# Reading a minibinder's interface, change by change

Our target is bacterial NADH-quinone oxidoreductase subunit C.

Target sequence: MDPEGLVNKIKKKLPEAVVGTARFRGETTVQIRLEDILPVCRFLRDEPDCAFDYLVDLCGVDHLPREPRFEVVYHLRSMKTKDLLRLKVSVPGSSPRISSVFSVWKAADWMEREVFDLFGITFEDHPDLRRILLTPEWEGYPLRKDYPLRGKEETP

Starting minibinder: QKKEILQFLNFLIIFIFLFLNRLLAALLFGDPYYKKIQKKRIKIYKKIFKIQFRKFIKEIKKEKKKRQ

Predicted complex (target, then binder):
Amino acid sequence: MDPEGLVNKIKKKLPEAVVGTARFRGETTVQIRLEDILPVCRFLRDEPDCAFDYLVDLCGVDHLPREPRFEVVYHLRSMKTKDLLRLKVSVPGSSPRISSVFSVWKAADWMEREVFDLFGITFEDHPDLRRILLTPEWEGYPLRKDYPLRGKEETP
Amino acid sequence: QKKEILQFLNFLIIFIFLFLNRLLAALLFGDPYYKKIQKKRIKIYKKIFKIQFRKFIKEIKKEKKKRQ
């Protein structure tokens, strides 16, 4: 599907959801409004001409000192159309929260937990949001730009 | 001792899955900004593995001491 056609389908279904678009060497990126990420993801999976059934990657970014500080990035593929798509969502630095997309792709389970673990971004309605790589008693979020150099896990 | 081994094996399964997923993503997406994100992830993954492995070894040694 051509990139303009894909963006227009999103805009037609969810008129205010798209806040920006970009291209890099044939890769299309769409910036989505925070409150619209879940319905956009559902549409992209369920629309027959889109059929984005494969969540390839889900990651976080800390843009400090920028506000909105955080960003969640979704890398999608349709196994039907072979299309690739990147979604970006800006998330505020204070009380960073975003809707889980687990109900759209079950592969989001561990990937959202990874972002929570390393950045401290909360995924609303995730079935079991807890640390996945670091221990529960670990203090702080090591991929945040302001994460202190002093070790947070101490051994006696 | 079975609990510590199972916990570490579960960590390994998750760790390997997340790591392999990043490798697959890099084959599909060529964006330099994404590659920069992945470099930071790999660095923190190495650090986390060391922390989890040292914790596991310490717990195994502690159990051996209790039996002495």

The structures and the shifts in binding we discuss are computed predictions, with nothing measured.

## Asp31Asn/Lys58Arg

We begin in the loop between the binder's two helices, where Asp31 hydrogen-bonds through its backbone to target Glu27 and rests on target Arg86. Lys58, in helix 2, only grazes the target. Here Asp31Asn/Lys58Arg keeps predicted binding steady, so the starting design remains our baseline.

Asn31 preserves both contacts and adds target Phe24, while Arg58 stays peripheral. The negative charge at 31 appears dispensable.

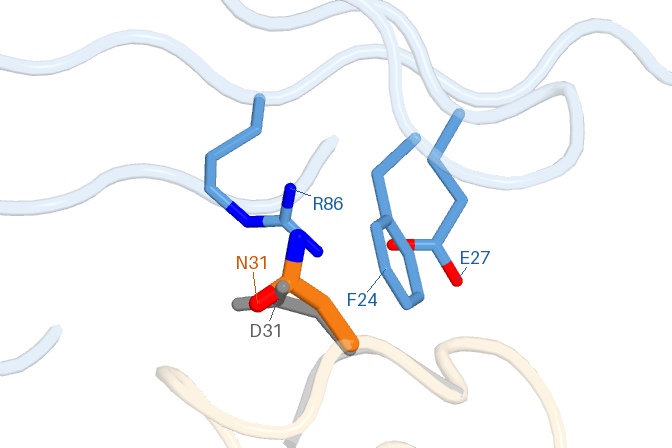
Asp31Asn with target Phe24, Glu27 and Arg86, the old side chain in gray, the new in orange and the target's residues in blue. Dashes in these pictures mark polar contacts in a single prediction; the text counts only contacts that most of the models share.

## Ile14Leu/Gln52Val

Binder Ile14, in helix 1, lies against target Trp110 and Ile132. Gln52, in helix 2, hydrogen-bonds to the backbone of target Leu133. Provided both changes are present, the binder's hold is predicted to loosen.

Leu14 loses Trp110, and valine's side chain cannot make glutamine's hydrogen bond. Either loss could be responsible.

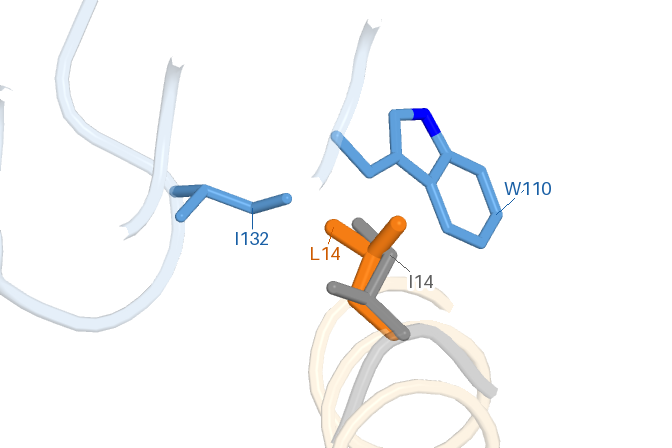
Ile14Leu with target Trp110 and Ile132.

## Asp31Met/Ile48Val

This variant changes the loop's Asp31 along with Ile48, which sits in helix 2 against target Leu133 and Leu134. Where Asp31Met/Ile48Val is made, modelled affinity falls sharply.

Val48 still reaches both leucines. But Met31 finds no lasting partner, and its binder neighbours Phe29 and Gly30 also let go of target Glu27. That points toward a disturbed loop, although the shorter valine may contribute.

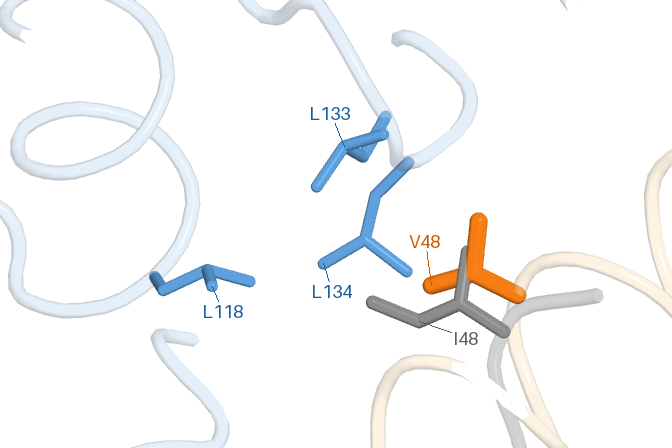
Ile48Val with target Leu118, Leu133 and Leu134.

## Phe17Thr/Tyr45Lys

Phe17 in helix 1 meets target Trp110. Tyr45 in helix 2 hydrogen-bonds to target Glu114 and lies against both it and Leu133. If the binder is changed at both sites, it is expected to bind less strongly.

Thr17 still touches Trp110, and Lys45 forms a salt bridge with Glu114 but no longer packs against it. A new charge pair apparently cannot make up for the broad surfaces of the aromatic rings.

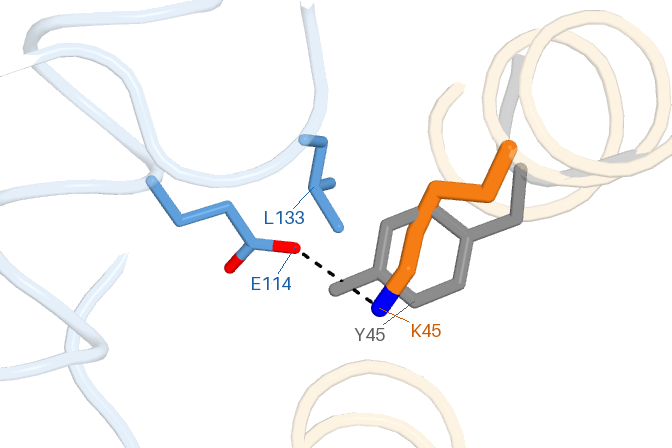
Tyr45Lys with target Glu114 and Leu133.

## Ala25Ser/Ile51Val

Ala25 in helix 1 faces target Asp57, and Ile51 in helix 2 touches target Trp138. Variant Ala25Ser/Ile51Val behaves in the model as a binder equivalent to the baseline, which we keep.

Ser25 hydrogen-bonds to target Asp57 and His75, and Val51 retains Trp138. Meanwhile, binder Tyr34 loses its hydrogen bond to Asp57, so we may simply be trading one polar contact for another.

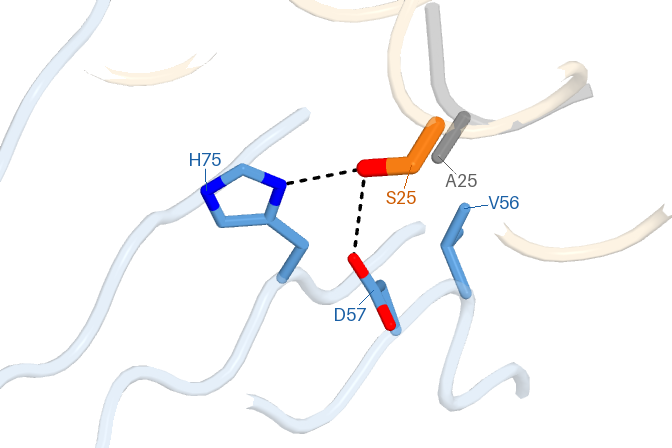
Ala25Ser with target Val56, Asp57 and His75.

## Ala25Asp/Tyr34Lys

Now we pair Ala25 with Tyr34, a helix 2 residue that hydrogen-bonds to target Asp57 and leans on it and His75. Here Ala25Asp/Tyr34Lys greatly lowers predicted binding.

Asp25 hydrogen-bonds to His75, but it also brings a negative charge close to Asp57. Lys34 only brushes His75. Repulsion and the missing ring are both plausible causes.

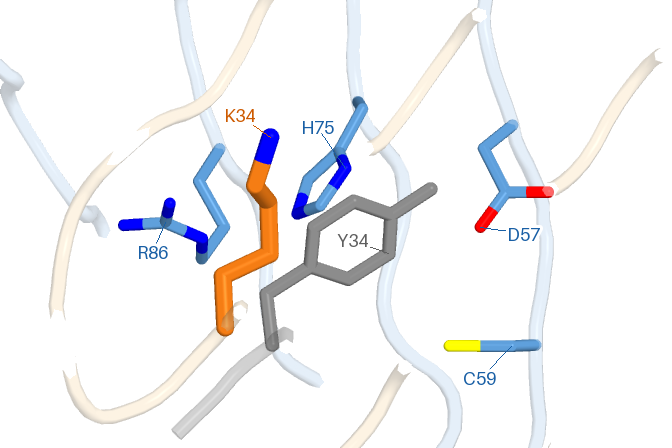
Tyr34Lys with target Asp57, Cys59, His75 and Arg86.

## Asp31Leu/Tyr34Phe/Lys55Glu

Binder Asp31 contacts target Glu27 and Arg86, Tyr34 contacts Asp57 and His75, and Lys55 in helix 2 contacts Thr135. Provided these changes are present, the predicted hold loosens severely.

None of the replacements keeps a steady contact. Phe34 lacks the hydroxyl that bonded to Asp57, and with Leu31, as with methionine, the loop releases Glu27. We cannot divide the blame, but a hydrophobic residue at 31 looks suspect again.

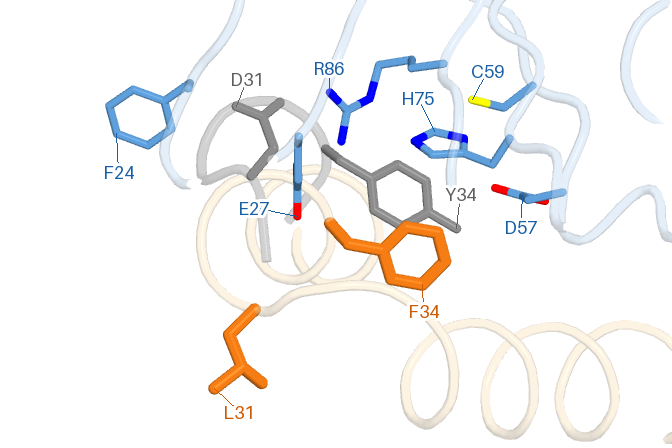
Tyr34Phe and Asp31Leu with target Phe24, Glu27, Asp57, His75 and Arg86.

## Phe11Val/Leu24Ala/Asp31Glu

In helix 1, Phe11 rests on target Leu133 and Leu24 skims target Tyr54. In the loop, Asp31 meets target Glu27 and Arg86. Where all three are changed, computed affinity drops steeply.

Val11 no longer reaches Leu133, and Ala24 remains marginal. Glu31 gains a salt bridge to Arg86 but gives up the backbone bond to Glu27. The lost ring and the lost loop bond may outweigh that bridge.

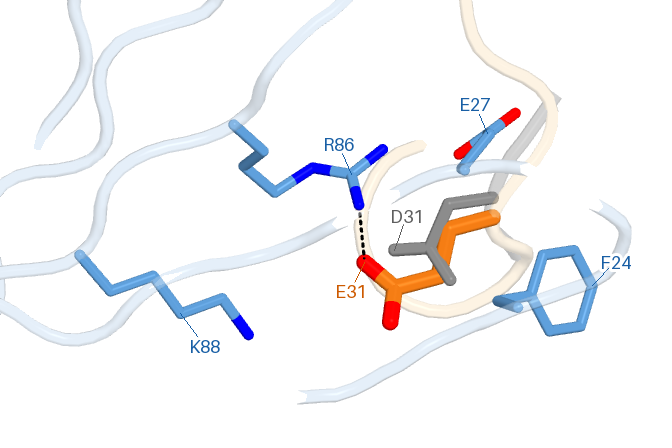
Asp31Glu with target Phe24, Glu27, Arg86 and Lys88.

## Ala25Val/Gln38Arg/Ile51Tyr

Binder Ala25 touches target Asp57, Gln38 in helix 2 just brushes it, and Ile51 meets target Trp138. If the binder takes these changes, it is predicted to bind more strongly. This becomes our baseline.

Val25 spreads across target Val56, Asp57 and His75, plausibly filling space that alanine left empty without adding charge. Tyr51 offers Trp138 an aromatic partner, while Arg38 hardly engages. Binder Tyr34 also shifts toward target Val73 and Arg86, losing its hydrogen bond to Asp57. Better packing is a reasonable explanation, but no single change can claim the gain.

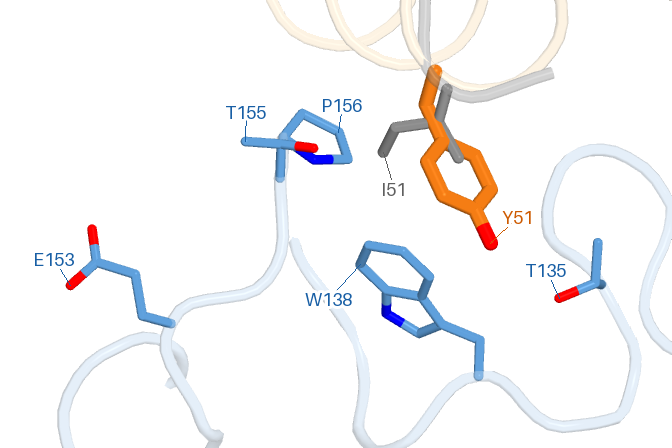
Ile51Tyr with target Trp138 and nearby Thr135, Glu153, Thr155 and Pro156.

## Ile44Val/Arg54Ile

Both positions are in helix 2. Ile44 sits against target Pro142 and Leu143, whereas Arg54 has no regular partner. Variant Ile44Val/Arg54Ile behaves as a compromised binder in the prediction.

Val44 keeps Leu143 but loses Pro142, and Ile54 stays out of contact. Shortening residue 44 is the more direct explanation, though binder Asp31 also loses its bond to target Glu27.

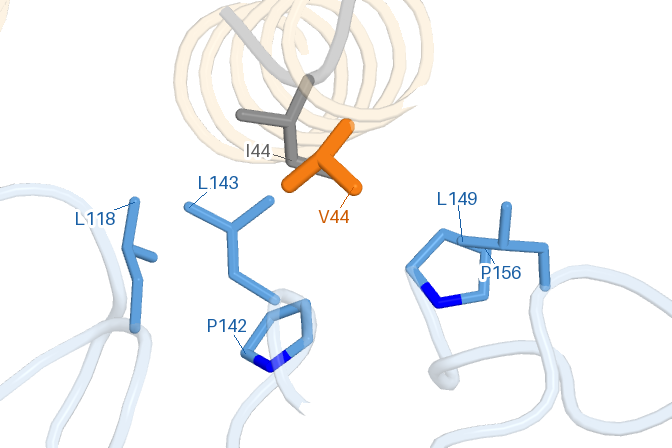
Ile44Val with target Leu118, Pro142 and Leu143.

## Arg22Lys/Phe29Thr/Asp31Ser

Arg22 in helix 1 forms salt bridges with target Asp57 and Glu114 and hydrogen-bonds to the Leu58 backbone. In the loop, Phe29 covers target Glu27, His75, Leu84 and Leu85, while Asp31 contacts Phe24 and Glu27. Here the combined changes lower predicted binding dramatically.

Lys22 preserves arginine's polar links. Thr29, however, makes only glancing contacts, and Ser31 loses the backbone bond to Glu27. The damage probably lies mostly in the loop.

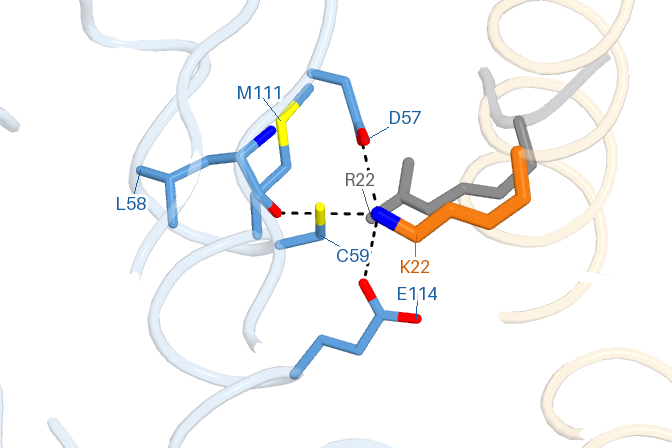
Arg22Lys with target Asp57, Leu58 and Glu114.

## Phe15Leu/Arg41Tyr

Phe15 in helix 1 only grazes target Leu133. Arg41 in helix 2 forms salt bridges with target Asp57 and Glu114 and touches Cys59. Provided Phe15Leu/Arg41Tyr is present, the modelled hold tightens, and we carry both changes forward.

Leu15 settles against Leu133. Tyr41 surrenders the salt bridges, but it nestles among target Cys59, Glu114, Leu118, Phe119 and Leu143 and hydrogen-bonds to the Gly60 backbone. This largely hydrophobic pocket seems to suit a ring with a polar tip, and binder Arg22 still serves the acidic pair. Leu15 may share the credit.

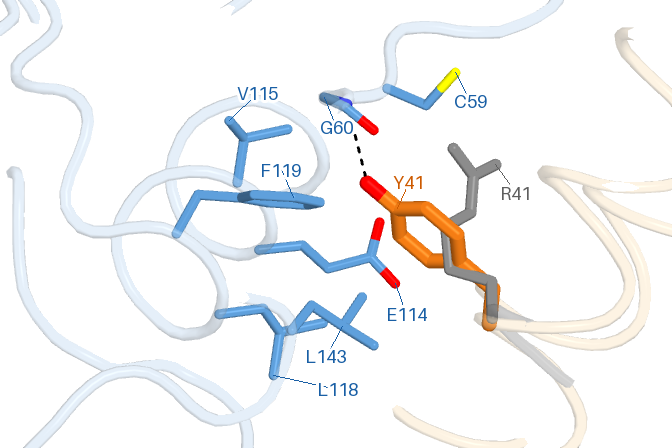
Arg41Tyr with target Cys59, Gly60, Glu114, Leu118, Phe119 and Leu143.

## Leu18Met/Leu28Glu/Tyr51Lys

In helix 1, Leu18 contacts target Glu114 and Leu133, and Leu28 contacts Val56 and Arg77. Binder Tyr51 lies on target Trp138. Where these changes are made, predicted affinity slips.

Met18 actually reaches further, adding target Trp110 and Ile132. Glu28 exchanges its packing for a salt bridge to Arg77, and Lys51 still touches Trp138. Putting charges in place of nonpolar surface may cost more than the new contacts return.

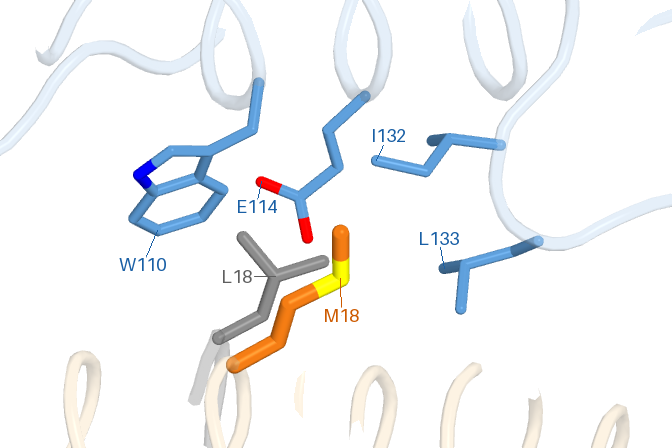
Leu18Met with target Trp110, Glu114, Ile132 and Leu133.

## Leu15Met/Ile37Asp

Binder Leu15 rests on target Leu133, and Ile37 in helix 2 rests on target Val61. If the binder is changed by Leu15Met/Ile37Asp, we expect it to bind less strongly.

Met15 retains its partner, but Asp37 scarcely reaches Val61. A short, charged side chain is a poor match for valine, making position 37 the likelier culprit.

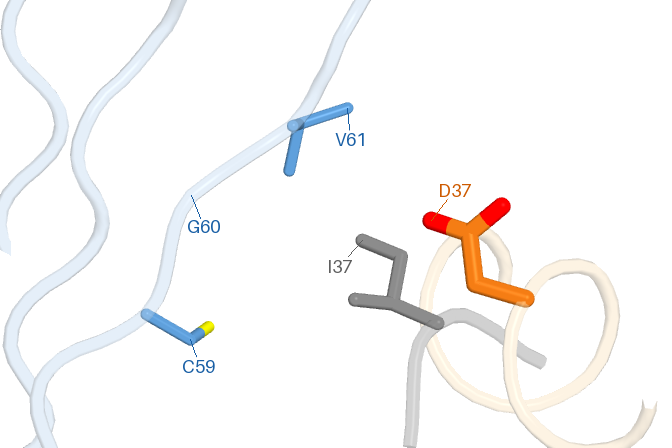
Ile37Asp with target Cys59, Gly60 and Val61.

## Leu24Glu/Lys55Arg

Binder Leu24 lightly touches target Tyr54, and Lys55 lies against target Thr135. Variant Leu24Glu/Lys55Arg is predicted to match the baseline, and we do not adopt it.

Glu24 hydrogen-bonds to Tyr54 and packs against it and target Val56, while Arg55 keeps Thr135. The contacts do not explain why these additions bring no gain.

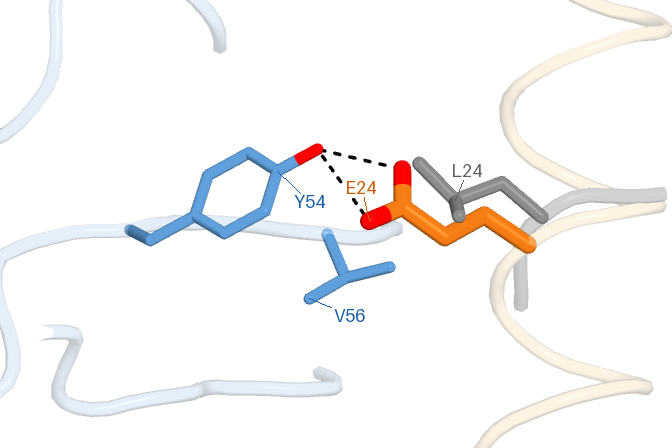
Leu24Glu with target Tyr54 and Val56.

## Asp31Glu/Tyr33His/Ile48Val

Binder Asp31 touches target Phe24 and bonds through its backbone to Glu27, despite their like charges. Tyr33, early in helix 2, now only skims target Val61 and His63, and Ile48 contacts Leu133 and Leu134. Here the changes lower computed binding.

Glu31 keeps the backbone bond this time and adds a salt bridge to target Arg86, though it remains near Glu27's charge. His33 loses contact, and Val48 loses Leu134. Reduced packing may be the cause, but the changes are not separated.

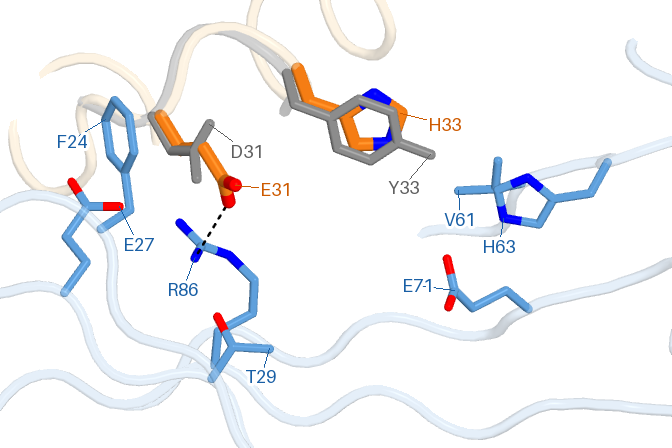
Asp31Glu and Tyr33His with target Phe24, Glu27, Val61, His63 and Arg86.

## Lys55Arg/Lys58Arg

Along helix 2, Lys55 touches target Thr135, while Lys58 has no stable partner. Provided both become arginine, the binder's predicted grip holds, and the baseline stands.

Arg55 keeps Thr135, and Arg58 remains free. Either long, positive side chain seems acceptable at this edge of the interface.

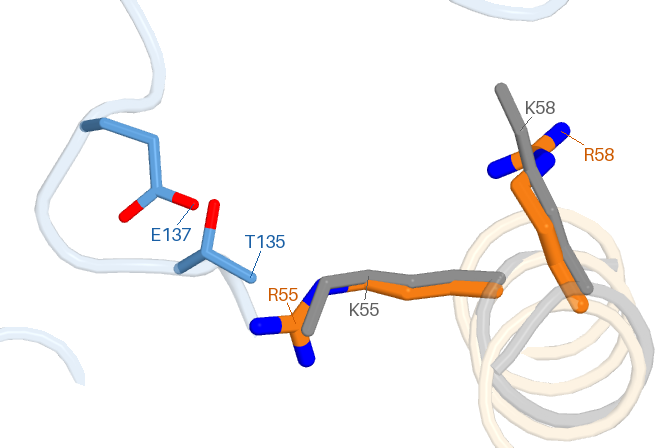
Lys55Arg and Lys58Arg with target Thr135 and Glu137.

## What this target wants from a binder

Our best design is the Phe15Leu/Arg41Tyr variant, which also carries Ala25Val/Gln38Arg/Ile51Tyr. It is predicted to bind better than the start, and its interface is modelled with confidence.

Final sequence: QKKEILQFLNFLIILIFLFLNRLLVALLFGDPYYKKIRKKYIKIYKKIFKYQFRKFIKEIKKEKKKRQ

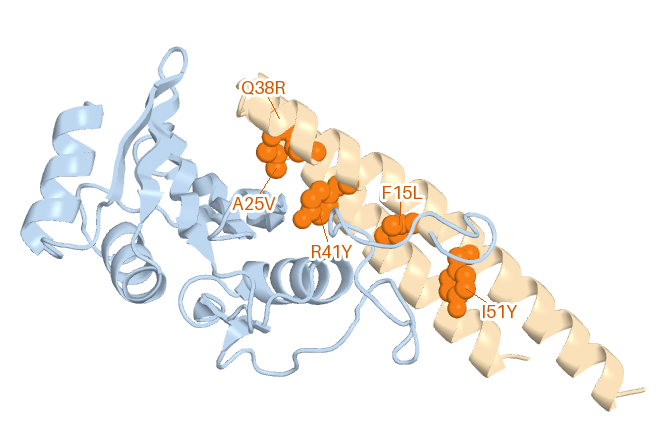
The final complex, with the target in pale blue, the binder in pale orange and side chains that differ from the start as orange spheres.

The predictions favor broad hydrophobic coverage. Binder Phe11, Leu15, Leu18, Tyr45 and Ile48 surround target Leu133, while Ile14 and Phe17 meet Trp110. Binder Ile37 covers target Val61, Ile44 covers Pro142 and Leu143, and Tyr51 meets Trp138. They also favor a compact, uncharged residue such as valine at binder position 25, and tyrosine at 41 for the pocket around target Leu118 and Phe119.

The preferred designs keep particular polar links: a positive residue at binder position 22 for target Asp57 and Glu114, Tyr45's hydroxyl for Glu114, and Gln52 for the Leu133 backbone. In and around the binder's loop, they retain Leu28, Phe29 and Tyr34, with aspartate or asparagine at 31 and backbone bonds to target Glu27.

Because the changes came in groups, the cautions are inferences. The predictions disfavor shrinking well-packed side chains, placing an acid at binder position 25 or 37, putting a hydrophobic residue at 31, and giving up nonpolar packing just to gain a salt bridge.